# Substitutions in a minibinder against an FBA domain-containing protein

The target is an FBA domain-containing protein from Strongyloidea.

Target sequence: MIGLFSSIAKDLLKRGDACSNGPFYAEETIWFEVLKRCDGRTLNNVDQACQLFHRILQQPQFWIEKCEYDNVGIPPLSWRKFFRQKELNEPNEQGESSVAHSFDYKKIFYRRPYNRNLAIELDNTSTIKKLEKKGMHFQSQGDGIIVEHPPMFCSDEVPVCFATSYEWCHRFFEIDLEKAGVEGWVMDVIRPIITVRERCACREDCGAVYELKLQLLKRDENYDKNVILPRFPTQSRFWGQWEGGKSWETVEHVFSDYPCGMRKLAVMSRGKDSQFWAGHYGAKFGATEVIVTFPDNPRKLSAEDFPDEEKKLLGEPPNWHFRSLRVPVGIRGRLPARRGH

Starting binder, 94 residues: MFDEADRFKDREEYKRYLLEEVEAYRDELGDNADRVENFVQGLGKRDFPPEQRQRISRRFAEAALEKADKKPEGLTLFDIVEIFVRVVEEEEAR

Predicted structure:
């Protein structure tokens, strides 16, 4: 198919010579608009088909507009403007190779990391076995953990959930944020907001205990239940017998001021009943959300916003503002480029 | 480079390769397979003036936008080939 398309495009376009000044220019604009309407698989194929399409698809602006056309979440304009100087390829005259602080909009289009639930969603076909194949892990005692469609003895606000039994039932998964498409420098410099939500409930007729444990981790770290850090929050709910039942609570945690080097999010949810009843009378939980978003306006940057390698090169930590400060061009290009006012 | 035609030293060899691609994708092309095959047979024989090529490109863009409005999943490569073939056929019939 690429060969057929390439041949057709070549026969119709035929030119890069000077005699095609007007028609050639208009045709590139038209092709830009047509390509915006193609699916991602087609775009990947035609990128290899001819030089014109390759040139169009190398433009960051194409992928910004493609994301907008497909309603793919991208960084807000305020953040895009702040880092846009790096696209001008202005390392200072000292010739320093710098950390490029520009968004990879093509990766954003294909991975869709922002304004989207990164957690595995439950549906009416979900089973423990299927969820294990998708990367969830279960460790349970008592009568174990099950999936309920719909939740028993709770409202149908949450159509599919986990139900626990009389001993701790654990559900665990890990999100690799970099594989999800959140770039490492974005995590280290911008620190986008990571919001975790989960719904939890208790049966009307039984007390229960629920816990959500989150760990925001470096690439080489693993979940460790025994470590206490500010980036390892715990959320708990307790219901006495006859205290719960007809509604679902929302448990939420927001990560916003985490250290550099964060690359993974571990999510552990667990529950049990408090009466030791045989069967699935323990806490219920589901509708798990993990969403990465940007704050509306860029924050002040400090030296702690940069990786340890960049900190060494910066020397004294600067106090950066978007309104009043552009990053100096002379600082080896390891910060966003600064321009005159 | 990205041009597959440059892998072949002979235009007739390239046409044969493209006809083999049509056969390989006949099921996906469906009712359009014979039209695409006939289009490939005419490659290199079409000599459109610049004004006519520009009209074809504009009509292609219009047809692509119309089809995209009916197709929320986006245009596929098969859609693009069908539209090209259709627009050229309509232009040749004028």
């Amino acid at each position: 198919m690429i060969g057929l398309f390439s041949s057709i495009a070549k026969d119709l376009l035929k030119r890069g010579d000077a005699c095609s000044n007007g028609p050639f220019y208009a045709e590139e604009t038209i092709w830009f608009e047509v390509l915006k309407r193609c699916d991602g698989r087609t775009l990947n194929n035609v990128d290899q088909a001819c030089q014109l399409f390759h040139r169009i698809l190398q433009q960051p602006q194409f992928w910004i507009e493609k994301c907008e056309y497909d309603n793919v979440g991208i960084p807000p304009l305020s953040w895009r403007k702040f880092f846009r100087q790096k696209e001008l390829n202005e390392p200072n005259e000292q010739g320093e190779s710098s950390v490029a602080h520009s968004f990879d909009y093509k990766k954003i289009f294909y991975r869709r990391p922002y304004n989207r639930n990164l957690a595995i969603e439950l549906d009416n076909t979900s089973t423990i076995k299927k969820l294990e194949k998708k990367g969830m892990h279960f460790q349970s005692q008592g009568d174990g953990i099950i999936v309920e469609h719909p939740p028993m003895f709770c409202s149908d606000e949450v159509p599919v959930c986990f139900a626990t039994s009389y001993e701790w039932c654990h559900r665990f998964f890990e999100i690799d944020l970099e594989k999800a498409g959140v770039e490492g420098w974005v995590m280290d410099v911008i620190r986008p907001i990571i919001t975790v939500r989960e719904r939890c409930a208790c049966r009307e007729d039984c007390g229960a205990v629920y816990e959500l444990k989150l760990q925001l981790l470096k690439r080489d770290e693993n979940y460790d239940k025994n470590v206490i850090l500010p980036r390892f929050p715990t959320q708990s709910r307790f219901w006495g017998q006859w205290e719960g039942g007809k509604s679902w609570e929302t448990v939420e945690h927001v990560f916003s001021d985490y250290p550099c080097g964060m690359r993974k999010l571990a999510v552990m949810s667990r529950g049990k009943d408090s009466q030791f009843w045989a069967g699935h009378y323990g806490a219920k939980f589901g509708a798990t959300e993990v969403i990465v978003t940007f704050p509306d306006n860029p924050r002040k940057l400090s030296a702690e916003d940069f990786p340890d390698e960049e900190k060494k090169l910066l020397g004294e930590p600067p106090n950066w503002h978007f309104r009043s400060l552009r990053v100096p061009v002379g600082i080896r290009g390891r910060l966003p480029a600064r321009r005159g006012h | 480079m990205f041009d597959e035609a440059d892998r072949f030293k002979d235009r007739e060899e390239y046409k044969r390769y493209l006809l083999e691609e049509v056969e390989a994708y006949r099921d996906e092309l469906g009712d359009n397979a014979d039209r695409v095959e006939n289009f490939v047979q005419g490659l290199g024989k079409r000599d459109f003036p610049p004004e006519q090529r520009q009209r074809i490109s504009r009509r292609f863009a219009e047809a692509a936008l119309e089809k995209a409005d009916k197709k929320p999943e986006g245009l596929t490569l098969f859609d693009i080939v069908e539209i090209f073939v259709r627009v050229v056929e309509e232009e040749e019939a004028r």

Every structure and every effect on binding described here is a computational prediction, not a measurement.

## E21->F and F60->L

Are E21->F and F60->L together favourable or unfavourable for binding? They are predicted to be unfavourable compared with the starting binder, which is our template, the best design so far.

In the template, E21 on helix 1 hydrogen-bonds to the backbone of target M1 and lies against target L4, while F60 on helix 3 rests on target W31 and V34. Phenylalanine's side chain cannot make that hydrogen bond, and leucine offers less surface than a ring. Either change could matter, but the variant cannot be placed reliably on the target, so its contacts are unknown. The template stays.

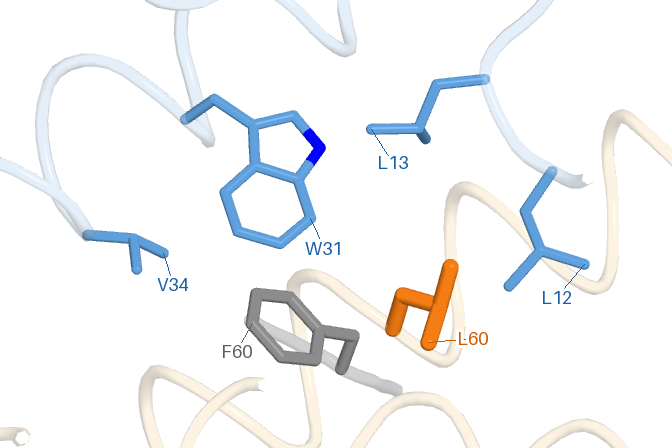
F60->L near target L12, L13, W31 and V34, with the old side chain gray, the new one orange and the target's residues blue. Each close-up shows one of several predicted models, with close polar atoms joined by dashes; the discussion ignores those that don't recur across predictions.

## L75->I and F78->E

What do L75->I and F78->E do to the interaction with the target? Nothing notable; the modelled interaction holds, and we keep the template.

The backbone of loop residue L75 hydrogen-bonds to target R37, D39 and T42. I75 keeps only the contact with target C38, and nearby binder L77 also loses its bond to target T42. On helix 4, E78 touches target M1 as F78 did. Helix 3 gains contacts with target F5, E27 and W31, which may offset these and other losses.

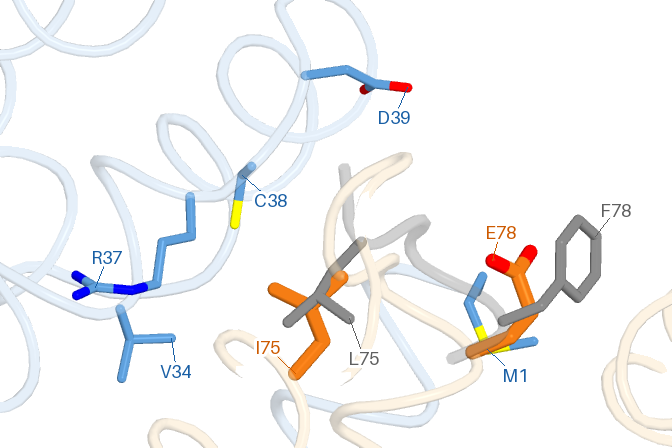
L75->I and F78->E with target M1, V34, R37, C38 and D39.

## E4->D

Is the E4->D variant a poorer binder than the template? No, it is predicted to be equivalent, and it is not carried forward.

Loop residue E4 only grazes target I2 and G3. Aspartate keeps the charge on a shorter side chain and brushes the same residues, along with target S6. Binder L43 loses contact with target D11 at no evident cost.

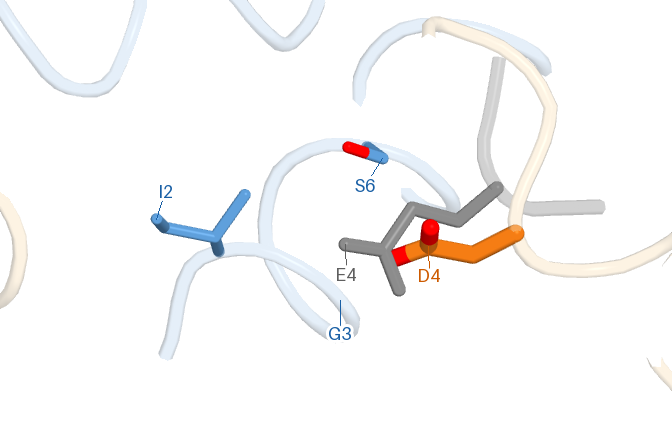
E4->D beside target I2, G3 and S6.

## L29->S

Which word describes the predicted binding consequence of L29->S? Decline, and a steep one.

L29 on helix 1 has no lasting contact with the target, so the contacts do not explain why the variant lacks a dependable binding pose. One possibility is that the leucine supports the binder's own fold, which a small polar serine would do poorly. We keep L29.

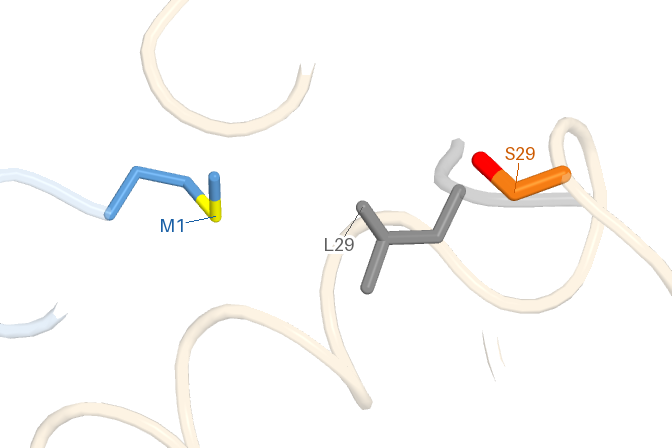
L29->S near target M1, with the variant laid onto the template's pose.

## L65->F

What consequence does L65->F have for binding? Predicted binding becomes stronger, and this variant becomes the template.

On helix 3, L65 touches only target R37. F65 keeps that contact and extends to target E33 and V34. A broad ring can cover both valine and the nonpolar stems of charged side chains, so the gain plausibly comes from engaging this target helix more fully.

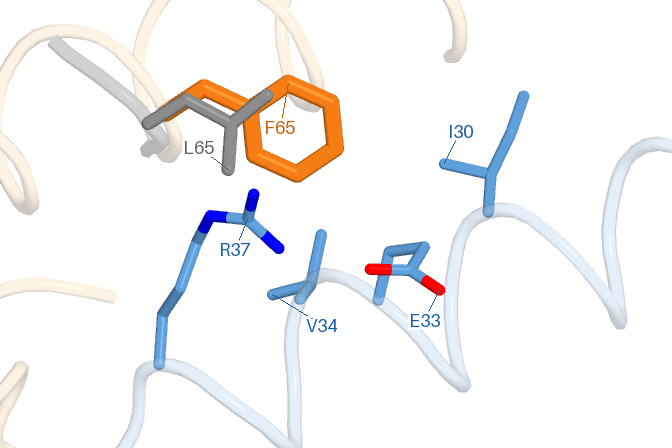
L65->F with target I30, E33, V34 and R37.

## S57->M

Does binding rise after S57->M? Yes, it is computed to rise, and M57 joins F65 in the template.

S57, also on helix 3, makes only glancing contact with target L12 and E27. Methionine settles against target L12, I30 and W31. Its long, flexible, nonpolar side chain seems to fill a hydrophobic patch that serine is too short and polar to use.

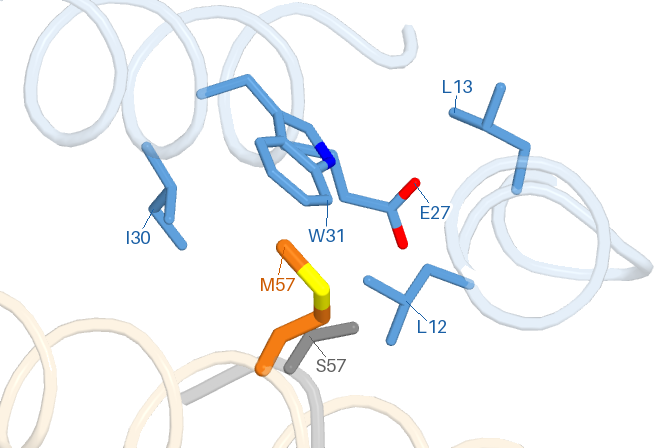
S57->M among target L12, L13, E27, I30 and W31.

## L77->A

Is L77->A favourable or unfavourable for binding? Neither; it looks neutral in the prediction, so L77 remains.

L77 on helix 4 lies against target M1, F5, T42 and N45. Alanine gives up the packing with target T42 and N45, but still touches M1 and F5 and keeps the backbone hydrogen bond to T42. The outer part of the leucine apparently adds little.

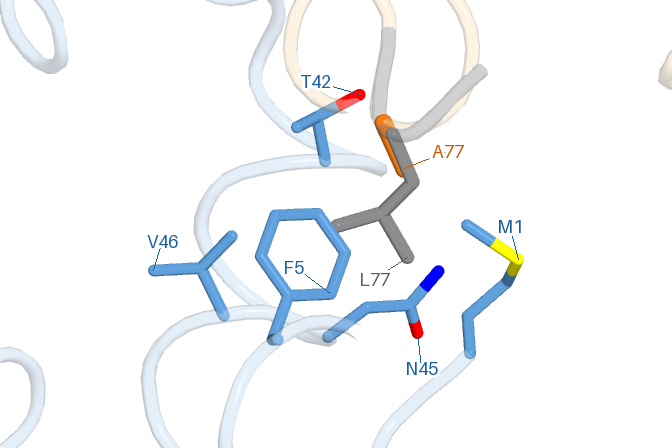
L77->A with target M1, F5, T42, N45 and V46.

## E4->N

What does E4->N do to the interaction? The predicted interaction is much the same, and the template is unchanged.

In the current template, E4 hydrogen-bonds to the backbone of target G3. Asparagine loses that bond and merely skims target I2, G3, S6 and A49. Elsewhere, binder D6 gains a salt bridge with target K10, and binder L18 replaces L43 against target S7. Taken with E4->D, this suggests that neither length nor charge is critical at position 4.

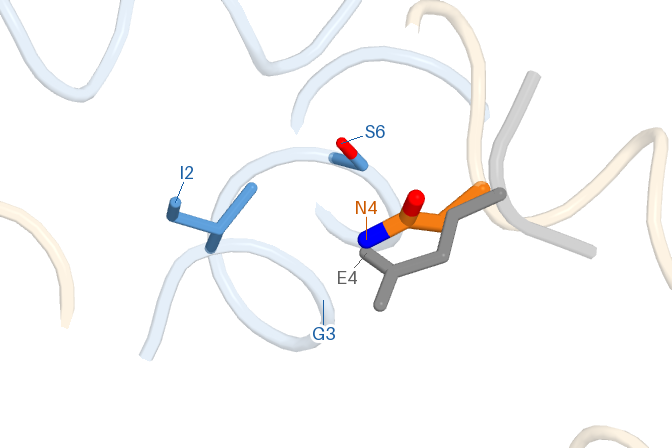
E4->N beside target I2, G3 and S6.

## Y14->D and L75->K

Is the variant with Y14->D and L75->K a poorer binder than the template? Yes, it is predicted to be far poorer, and we discard it.

Y14 on helix 1 hydrogen-bonds to the backbone of target G3. L75 nestles against target R37 and C38 while its backbone bonds to that same stretch. The variant has no trustworthy pose, so we can only speculate. Aspartate removes a large ring, and lysine brings a positive charge near target R37, whereas the tolerated isoleucine was nonpolar. We cannot tell which substitution is responsible.

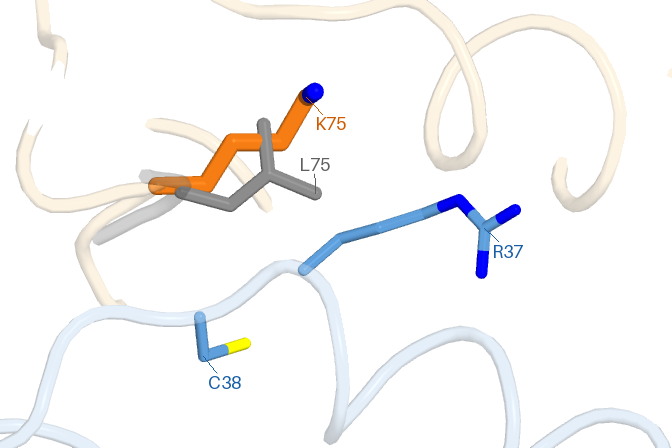
L75->K next to target R37 and C38.

## F65->N and D69->L

What change in predicted binding follows F65->N with D69->L? None, so the template stands.

Both sit on helix 3. N65 gives up the ring's contacts with target E33 and V34, but stays against target R37 and adds a hydrogen bond to it. D69 just brushes target Y69, and L69 makes no consistent contact. The new bond may compensate for the lost packing, which would mean position 65 can work without a ring, although the second substitution clouds that inference.

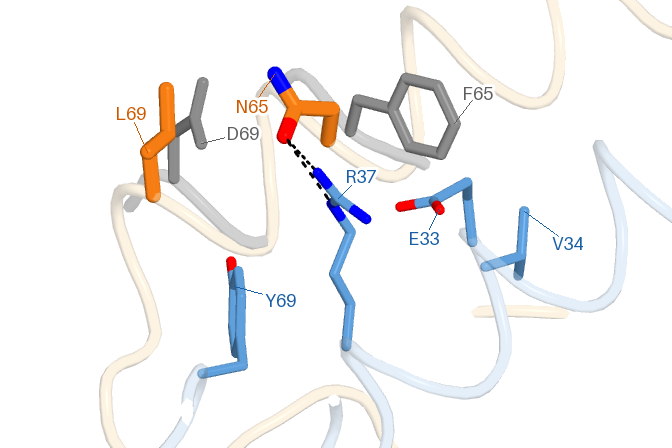
F65->N and D69->L with target E33, V34, R37 and Y69.

## I56->A and A61->G

What consequence do I56->A and A61->G have for binding? Modelled binding becomes weaker, and neither is kept.

On helix 3, I56 lightly touches target L12, and A56 no longer holds that contact. G61 grazes target I30 and V34 just as A61 did. Binder L43 also shifts from target S7 to D11. These small changes hardly explain the decline. Removing nonpolar bulk and adding a flexible glycine may destabilise the helix, but the two effects cannot be separated.

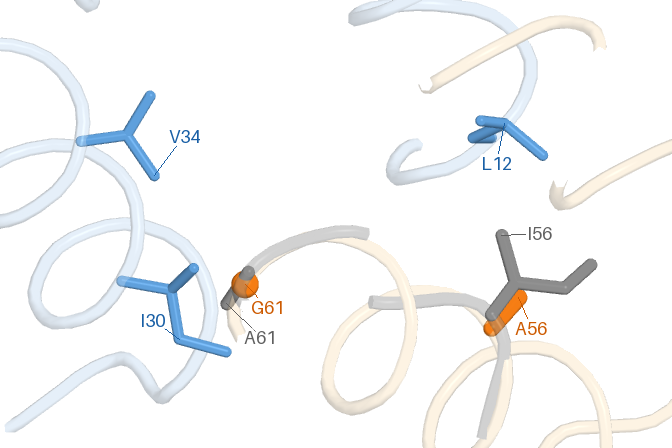
I56->A and A61->G near target L12, I30 and V34.

## F78->I

Does binding rise after F78->I? No, predicted binding stays flat, and F78 is retained.

Isoleucine rests on target M1 as phenylalanine does. Glutamate also kept this contact in an earlier paired variant, so this helix 4 position seems to need no particular chemistry.

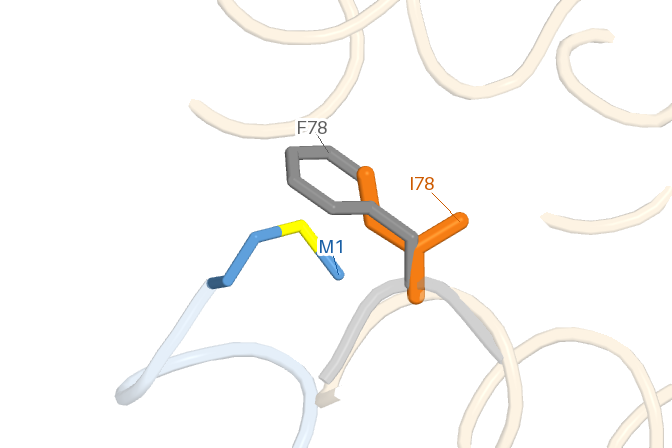
F78->I against target M1.

## L18->Y and F39->D

Are L18->Y and F39->D together favourable or unfavourable? Unfavourable, by the prediction, so we keep the template.

L18 on helix 1 sits against target G3 and L4, and F39 on helix 2 against target I8. Neither replacement maintains contact, and the binder shifts on the target. Binder E4, Y14 and E21 lose their hydrogen bonds to the backbone of target G3 and M1, while binder V40 and V81 pick up target L4 and F5. Tyrosine may be too bulky for its place, or aspartate poorly suited to a nonpolar neighbour, or both.

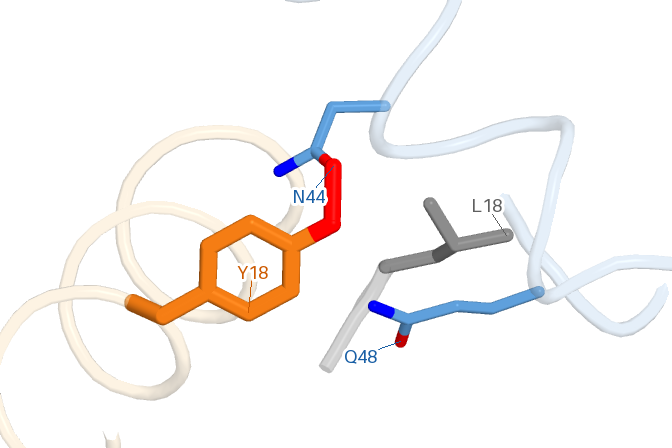
L18->Y with target N44 and Q48, with the old binder laid onto the new pose.

## F39->Y and F84->G

What do F39->Y and F84->G do to the interaction? They are predicted to tighten it, and both enter the template.

Y39 preserves the ring's contact with target I8 and adds hydrogen bonds to target D11 and the backbone of target S7. Its hydroxyl suits this boundary between nonpolar and polar surface. On helix 4, F84 lay against target I8 and L12, whereas G84 scarcely reaches I8.

Binder F60 now touches target L12, perhaps using the vacated space. Binder R53 bonds to the backbone of target L13 and binder L77 reaches target I2, while binder Y14 and L43 let go of target G3 and S7. The tyrosine's bonds are an appealing explanation, but neither substitution is tested alone.

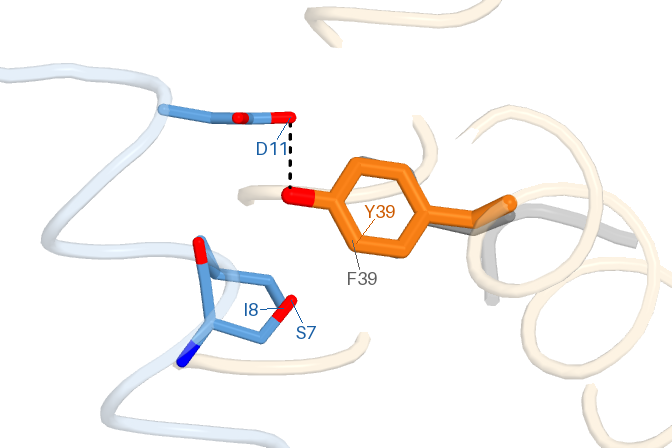
F39->Y with target S7, I8 and D11.

## Y25->N

Is the Y25->N variant a poorer binder than the template? No, it is expected to bind about equally, and Y25 stays.

On helix 1, asparagine touches target M1 as tyrosine does, so the ring appears dispensable. Binder R53 loses its bond to the backbone of target L13 without a clear penalty.

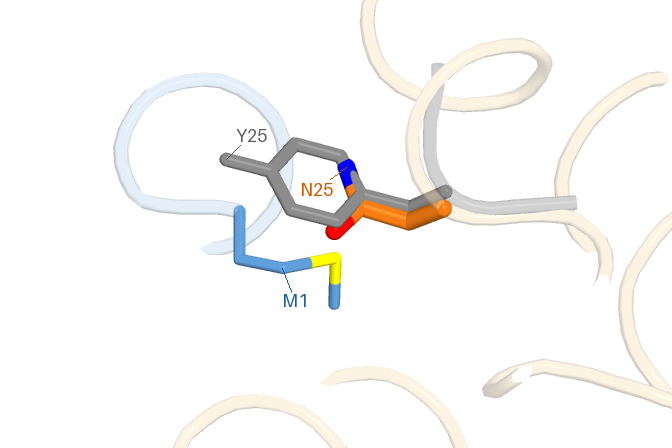
Y25->N beside target M1.

## The resulting design

The best design carries F39->Y, S57->M, L65->F and F84->G. It is predicted to bind far better than the starting binder, with a confidently modelled interface.

Final sequence: MFDEADRFKDREEYKRYLLEEVEAYRDELGDNADRVENYVQGLGKRDFPPEQRQRIMRRFAEAAFEKADKKPEGLTLFDIVEIGVRVVEEEEAR

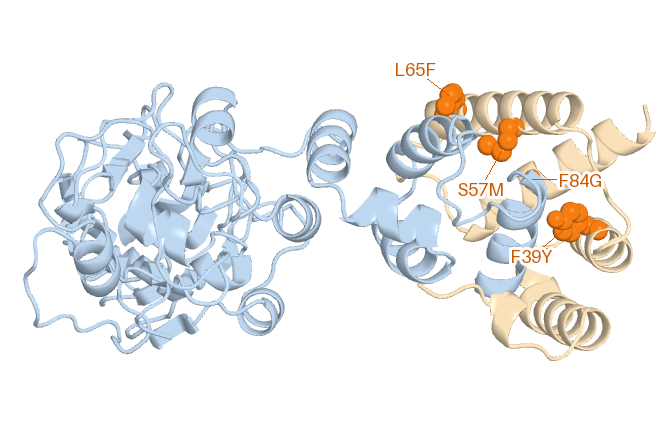
The final complex, with the target pale blue, the binder pale orange and the side chains that differ from the start as orange spheres.

## What does this target want from a binder?

The predictions favour nonpolar cover for the target's N-terminal segment and for the helix carrying target I30, W31 and V34. Binder L18, V22, L77, I80 and V81 cover target M1, L4, F5 and I8, while binder M57, F60 and F65 lie along that helix. The clearest individual gains come from a long hydrophobic side chain at position 57 and a ring at 65, though an asparagine that bonds to target R37 may also serve at 65.

At position 39, the models favour tyrosine, in company with glycine at 84, to meet both target I8 and D11. Polar contacts border the interface: binder E21 bonds to the target's N-terminal backbone, the backbone of binder L75 pairs with target R37 and D39, and binder D3, R46 and D47 form salt bridges with target K10, D11 and R15, respectively. Binder positions 4, 25, 77 and 78 tolerate the replacements tried.

The predictions argue strongly against serine at position 29, even though that site makes no steady target contact. They also disfavour, as pairs, new charges at 14 and 75, tyrosine at 18 with aspartate at 39, phenylalanine at 21 with leucine at 60, and trimming 56 and 61 to alanine and glycine.